# Substitutions in a nanobody designed against a gammaproteobacterial NAD-dependent malic enzyme

Target, NAD-dependent malic enzyme from Gammaproteobacteria: MQTFEHQLNRVYDGFKNASTDIEKYLFLRALQDRNETLFYALLSRHIEEMTPIIYTPTVGKACQEFSHRYQKARGLYVTQDNVSKMDEQAQHFSGKDIKIIVVTDSQGILGLGDQGVGGMGIPIGKLSLYTLGAGIHPAHCLPIALDVGTDNQDLLDDPMYLGIPRRRLRGAEYKAFIKEFVHQVKRTFPNAVLQWKISVNRMRLTT

Starting nanobody, numbered sequentially like the target: QVQLQESGGGLVQPGGSLRLSCAASGTTVSSNVMGWYRQAPGKERELVASIGRNGATKYAESVEGRFTISRDNVKNTLYLQMNSLKPEDTAMYYCRDRYYQSWGQGTQVTVSS

Folding the sequences together gives this model.
Amino acid sequence: MQTFEHQLNRVYDGFKNASTDIEKYLFLRALQDRNETLFYALLSRHIEEMTPIIYTPTVGKACQEFSHRYQKARGLYVTQDNVSKMDEQAQHFSGKDIKIIVVTDSQGILGLGDQGVGGMGIPIGKLSLYTLGAGIHPAHCLPIALDVGTDNQDLLDDPMYLGIPRRRLRGAEYKAFIKEFVHQVKRTFPNAVLQWKISVNRMRLTT
Amino acid sequence: QVQLQESGGGLVQPGGSLRLSCAASGTTVSSNVMGWYRQAPGKERELVASIGRNGATKYAESVEGRFTISRDNVKNTLYLQMNSLKPEDTAMYYCRDRYYQSWGQGTQVTVSS
């Protein structure tokens, strides 16, 4: 008890000493990577203060700066080249234990528009809120980013951009990719429910 | 408030050199993705060069090997060294801060015999 409480106080001091909201975001996500139990314990004690940091509005800037500040992959990054091999990519996640998947193609992020692969910040943040608010165990959650390219010229011009540096898939190619993705998700994660965070025009593809 | 001010443009003969500067305030050049863009009359604005916070660079194919993007973090200034200039390089050159989506007012480069 004393050691865990001291750890909470230390990480809270570290959080408060970060100079900007984006640095606070990065601090909390690094803590989550090191010690997820301590991360959720901290957030549970400071929900009102930390929710705007791990999600809206700070998560918007985290999406924009994803390629410049991100240190570890979290979840799956699915592309045309790797979608057919989803079971190989999923070996690090307990496939039959995944219950909820939040997936985005990042076309419209929080009024900021297309954020390319940086849109992964939304599924990550949403699933953290599900654990905090609804008690969904984090081991059953999987964030997915669909990297189908980007129409954001600033990302295409950025030498550090981590996503595929081309224009978005459209039409028949996009539909074929989504059909293959859904097929592979059902095969690889048979117990998971998909929650889509894509544009209204693309929501018609989920049925 | 982000302010970007370009300078160093002018008239130069083919094969000549110019160095453009972009003085920045309200943003930190070293913590940001900065870029040089150009727009010739009747054409769309295009990327010339960009530099990320880790120093990684990207160049348009038409300028690779001739132009060098750099920065001075003490002066908070972005540079474009332009060598072996061609008439096709004639354009208004702009500095851009990606994170704040800010543009400078531009500096004219004219390459003419």

All structures and binding effects reported here, however plausible, were computed rather than measured.

## 1. Ile51→Lys and Arg96→Ser

In the nanobody, Ile51 of CDR2 grazed target Pro159, and Arg96 of CDR3 formed a salt bridge with target Asp154. When Ile51→Lys and Arg96→Ser were introduced, the prediction was impaired binding relative to the starting design. No reliable complex emerged. Loss of the salt bridge may have contributed, but neither substitution was tested alone.

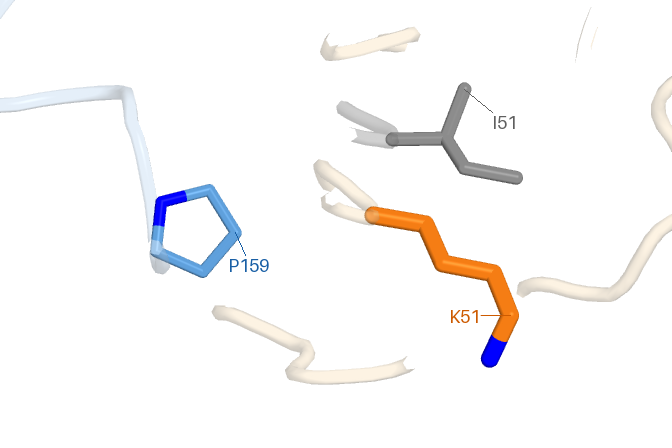
Ile51→Lys beside target Pro159, with the old side chain gray, the new one orange and the target blue. Here and below, any dashes link polar atoms that lie close in one sampled model; a bond that most other predictions lack is treated as absent in the text.

## 2. Val33→Ala and Tyr99→Arg

Val33 in CDR1 rested against target His68 and Asp158, while Tyr99 in CDR3 contacted target Glu65 and His68, hydrogen-bonding to the latter. With Val33→Ala and Tyr99→Arg, the nanobody was predicted to bind far more loosely than the starting design. Its placement was uncertain, possibly because both substitutions disturbed the packing around His68.

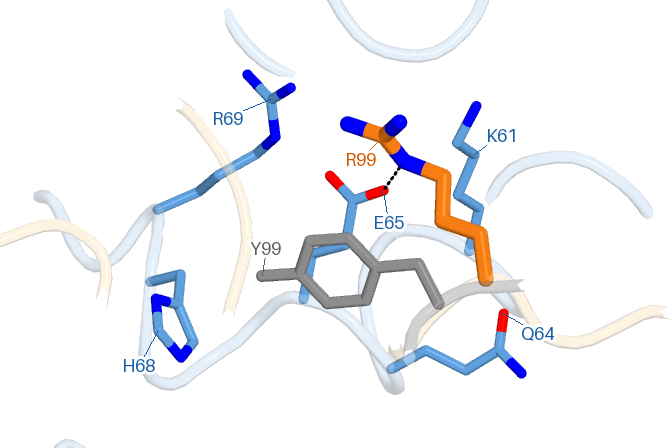
Tyr99→Arg with target Lys61, Glu65 and His68.

## 3. Val33→Ile and Ile51→Leu

Val33→Ile enlarged the side chain facing target His68 and Asp158, and Ile51→Leu shifted a branch near target Pro159. The variant's computed binding fell far short of the starting design's. Without a dependable structure, contacts could not explain why such conservative changes cost so much.

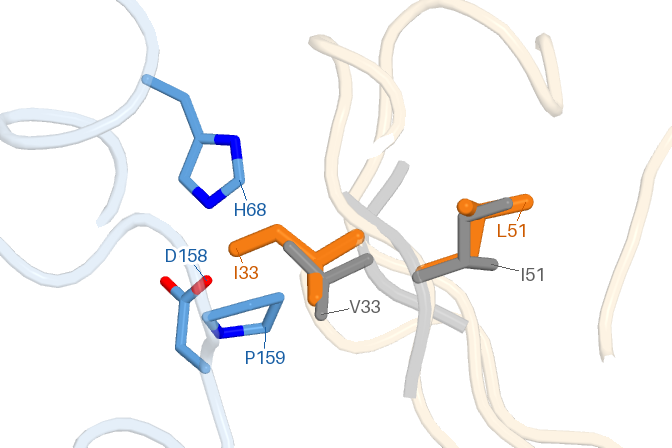
Val33→Ile and Ile51→Leu with target His68, Asp158 and Pro159.

## 4. Ser50→Pro and Ile51→Val

Ser50 in CDR2 hydrogen-bonded to the backbone of target Asp157, and Ile51 brushed target Pro159. For Ser50→Pro with Ile51→Val, the predicted verdict was severe impairment, and the starting design was retained. No binding mode was resolved. Proline lacks the hydroxyl and constrains the backbone, either of which could have mattered.

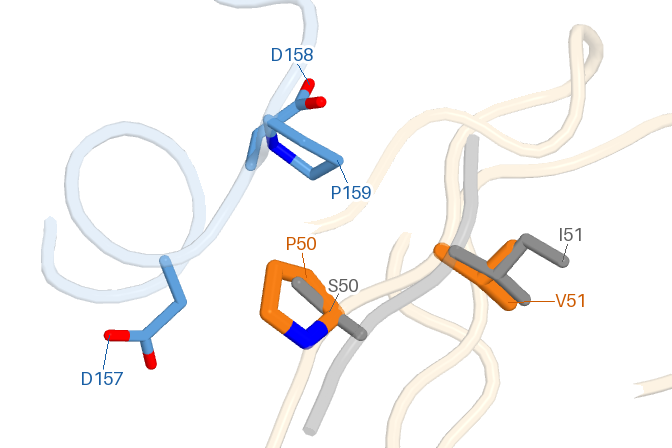
Ser50→Pro and Ile51→Val laid onto the earlier pose, with target Asp157, Asp158 and Pro159.

## 5. Arg53→Asn and Asn54→Ile

In CDR2, Arg53 lay against target His68 and Met160, near the similarly charged target Arg69, and Asn54 also contacted Met160. Once Arg53→Asn and Asn54→Ile were made, modelled binding was much looser than that of the starting design. The complex was too uncertain to implicate either substitution.

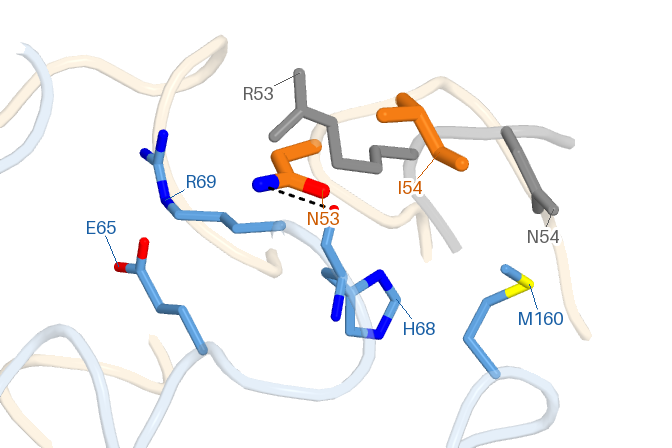
Arg53→Asn and Asn54→Ile with target His68, Arg69 and Met160.

## 6. Ser50→Asp and Arg53→Lys

Ser50→Asp replaced the hydrogen-bond partner of target Asp157, and Arg53→Lys kept a positive charge beside target His68, Arg69 and Met160. The variant greatly underperformed the starting design in predicted binding. Its contacts were unresolved, although a carboxylate so near Asp157 would plausibly be repelled.

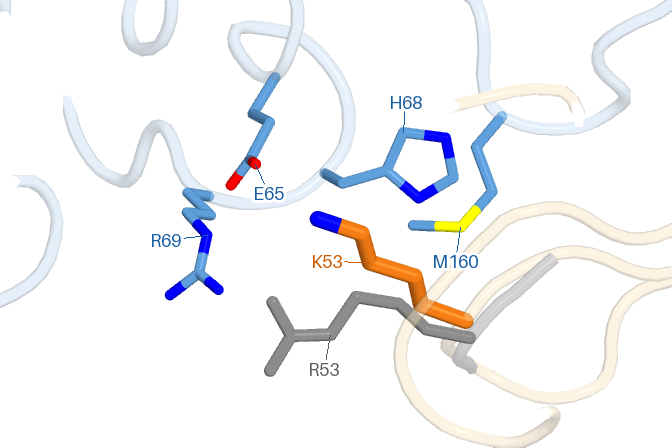
Arg53→Lys laid onto the earlier pose, with target His68, Arg69 and Met160.

## 7. Tyr99→Leu

Tyr99→Leu removed the aromatic side chain that contacted target Glu65 and hydrogen-bonded to target His68. The computed verdict was essentially no change in binding, so the starting design was kept. Leu99 only skimmed Glu65, and nanobody Arg53 lost contact with target Met160. The tyrosine's interactions with His68 therefore appeared dispensable.

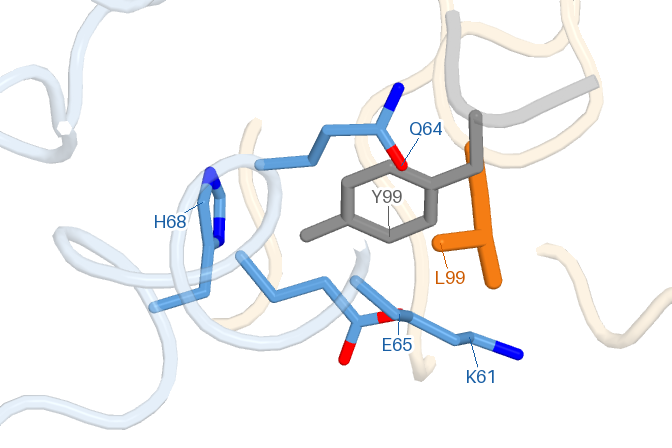
Tyr99→Leu with target Lys61, Gln64, Glu65 and His68.

## 8. Ser50→Asp and Gln101→Met

Ser50→Asp, facing target Asp157, was paired with Gln101→Met at a CDR3 position in marginal contact with target Asp154. This nanobody was expected to bind far more weakly than the starting design. It could not be placed reliably. Both Asp50 variants had now fared poorly, consistent with charge repulsion, though each carried a second substitution.

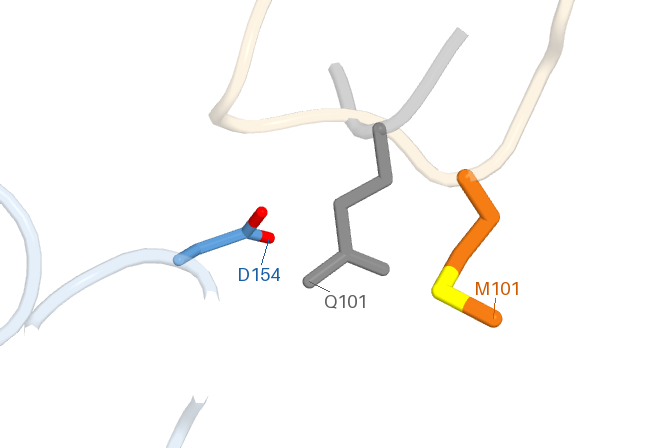
Gln101→Met laid onto the earlier pose, with target Asp154.

## 9. Val33→Ala and Tyr100→Phe

Val33→Ala trimmed the side chain against target His68 and Asp158, and Tyr100→Phe removed a hydroxyl from a CDR3 residue that just reached target Lys61. Predicted binding lagged far behind that of the starting design. No credible interface was obtained. As in variant 2, alanine may have left a packing gap.

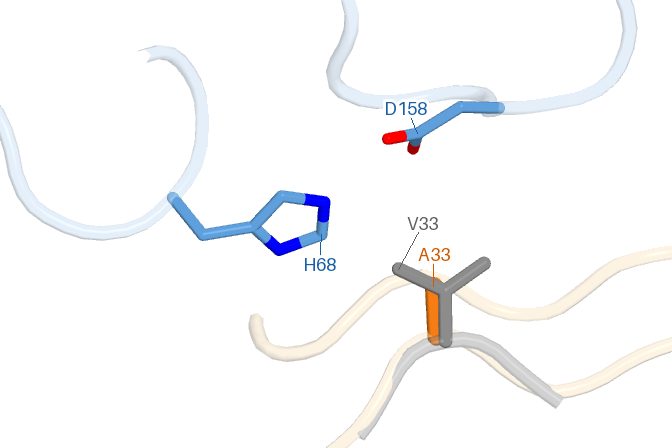
Val33→Ala laid onto the earlier pose, with target His68 and Asp158.

## 10. Val33→Ser and Ala56→Arg

Val33→Ser put a small polar residue beside target His68 and Asp158, while Ala56→Arg enlarged a CDR2 residue resting on target Pro159. With both introduced, the prediction was a large impairment relative to the starting design. The geometry was undetermined, leaving lost packing and added bulk as possible causes.

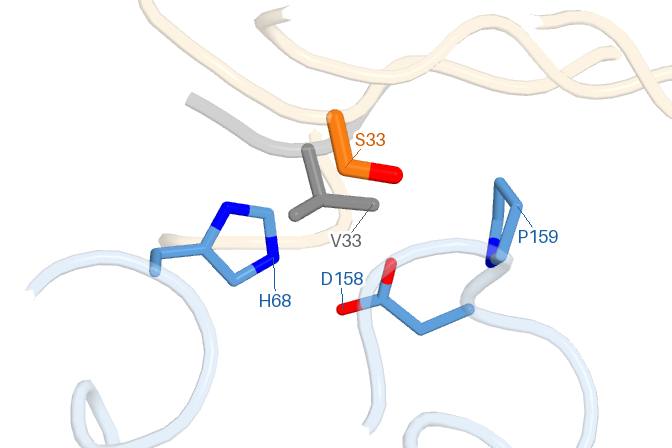
Val33→Ser with target His68, Asp158 and Pro159.

## 11. Ile51→Leu and Tyr99→Thr

Ile51→Leu altered the slight contact with target Pro159, and Tyr99→Thr removed the ring beside target Glu65 and His68. The resulting nanobody was modelled to bind much less tightly than the starting design. No trustworthy arrangement was found. Because Leu99 had been tolerated, ring loss alone seemed an insufficient explanation.

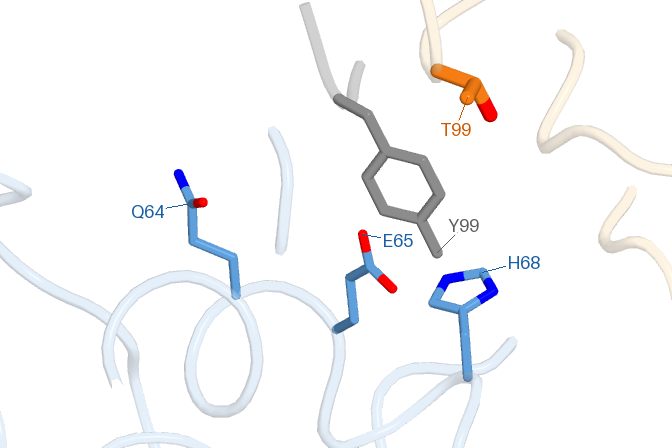
Tyr99→Thr with target Gln64, Glu65 and His68.

## 12. Arg98→Gln

Arg98 in CDR3 engaged three target residues: it hydrogen-bonded to the Gln64 backbone, lay against Asp154 and formed a salt bridge with Asp158. In predicted binding, the Arg98→Gln variant far outperformed the starting design and became the best design so far.

Gln98 stayed against Asp154 and hydrogen-bonded to its backbone. Nanobody Tyr99 left target His68 and gained a hydrogen bond to target Lys61. The shorter, neutral amide may have let CDR3 settle more favorably, outweighing a salt bridge whose benefit can be offset by the cost of shedding water.

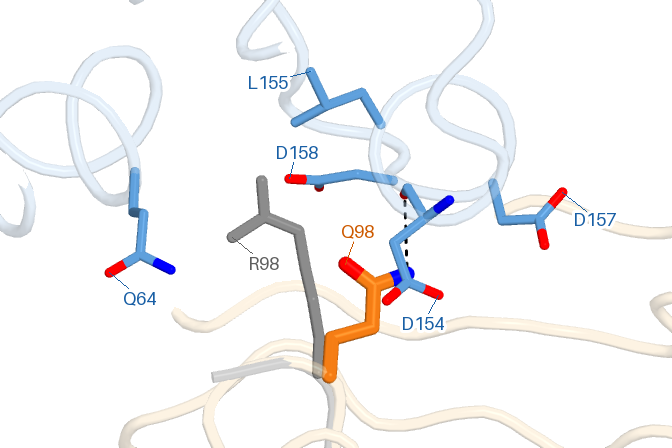
Arg98→Gln with target Gln64, Asp154 and Asp158.

## 13. Arg53→Thr and Ala56→Arg

In the Gln98 design, Arg53 contacted target His68 near Arg69, and Ala56 contacted target Pro159. When Arg53→Thr and Ala56→Arg were added, the computed result was a large loss of binding. The interface could not be defined, but the variant shared Arg56 with the similarly impaired variant 10.

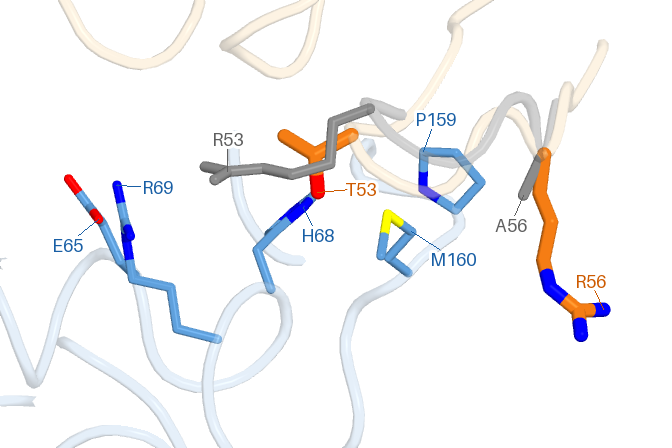
Arg53→Thr and Ala56→Arg laid onto the earlier pose, with target His68, Arg69, Pro159 and Met160.

## 14. Ala56→Arg

Ala56→Arg alone replaced the methyl group against target Pro159. Once it was made, the nanobody was predicted to bind far more loosely than the Gln98 design. Although no reliable structure resulted, Arg56 was thus sufficient for a large loss, probably because a long, charged side chain suited this close nonpolar contact poorly.

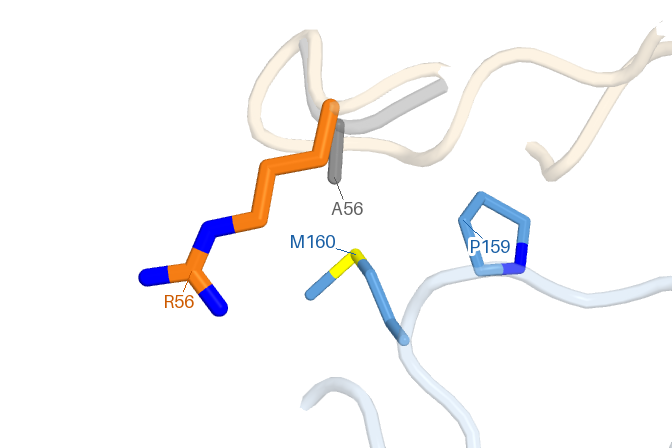
Ala56→Arg laid onto the earlier pose, with target Pro159 and Met160.

## 15. Ser50→Lys and Tyr99→Ile

Ser50→Lys and Tyr99→Ile replaced the residues hydrogen-bonded to the target's Asp157 backbone and Lys61, respectively. Modelled binding fell far below that of the best design so far. The new contacts were unknown. Lysine may have been too long for position 50 despite the acidic surroundings, and loss of the Lys61 bond may also have counted.

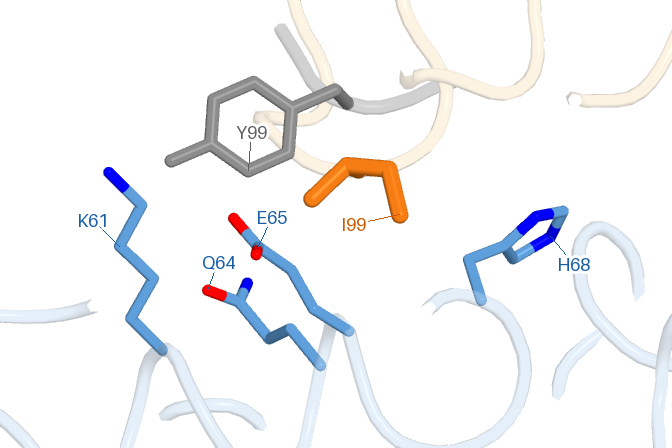
Tyr99→Ile with target Lys61, Gln64, Glu65 and His68.

## 16. Gly52→Ala and Arg53→Asn

Gly52 in CDR2 scarcely reached target Pro159 and Met160, while Arg53 lay against target His68 near Arg69. When Gly52→Ala and Arg53→Asn were introduced into the Gln98 design, the predicted verdict was improvement, and both were kept.

Ala52 nestled against Pro159 and Met160, and Asn53 hydrogen-bonded to His68, although nanobody Ala56 lost its Pro159 contact. Added nonpolar packing and relief of repulsion from Arg69 were both plausible, but their effects were not separated. Asn53 had also appeared in the much weaker variant 5, suggesting that the neighboring residues mattered.

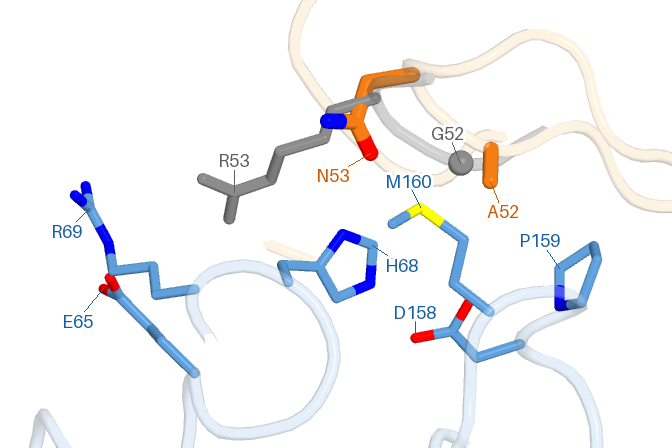
Gly52→Ala and Arg53→Asn with target His68, Arg69, Pro159 and Met160.

## Final design and target preferences

The best design overall carried Gly52→Ala, Arg53→Asn and Arg98→Gln. It was predicted to bind far better than the starting design, with moderate confidence in its interface.

Final sequence: QVQLQESGGGLVQPGGSLRLSCAASGTTVSSNVMGWYRQAPGKERELVASIANNGATKYAESVEGRFTISRDNVKNTLYLQMNSLKPEDTAMYYCRDQYYQSWGQGTQVTVSS

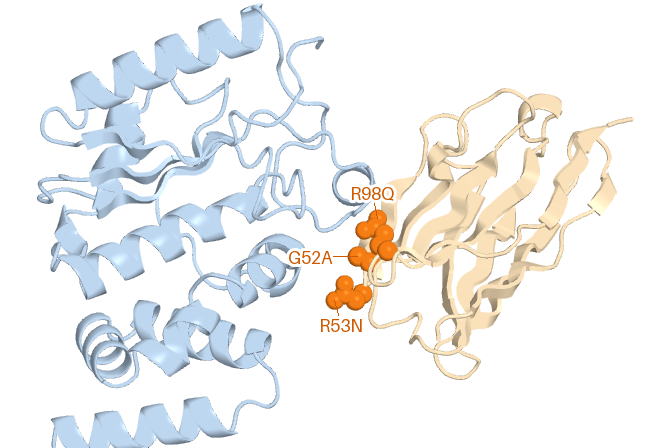
The final complex, with the target pale blue, the nanobody pale orange and the substituted side chains as orange spheres.

The predictions favored a binder centered on the target's Asp154–Met160 stretch. Nanobody Gln98, Lys58 and Ser50 hydrogen-bonded to the backbones of target Asp154, Leu156 and Asp157, respectively, and Arg96 formed a salt bridge with Asp154. Framework Tyr37 and Leu47, never varied, also engaged Asp157. Despite this acidic surface, neutral glutamine was strongly preferred to arginine at position 98, the only gain traced to a single substitution.

Elsewhere, the predictions favored compact side chains: nonpolar Val33 against target Asp158, Ala52 against target Pro159 and Met160, and Asn54 beside Met160. Uncharged hydrogen-bonding residues served the target's helix, with Asn53 reaching His68 and Tyr99 reaching Lys61.

The clearest change to avoid was arginine at nanobody position 56. The predictions also disfavored every variant that replaced Val33, Ser50 or Ile51, although those substitutions always came in pairs and their individual costs remained uncertain.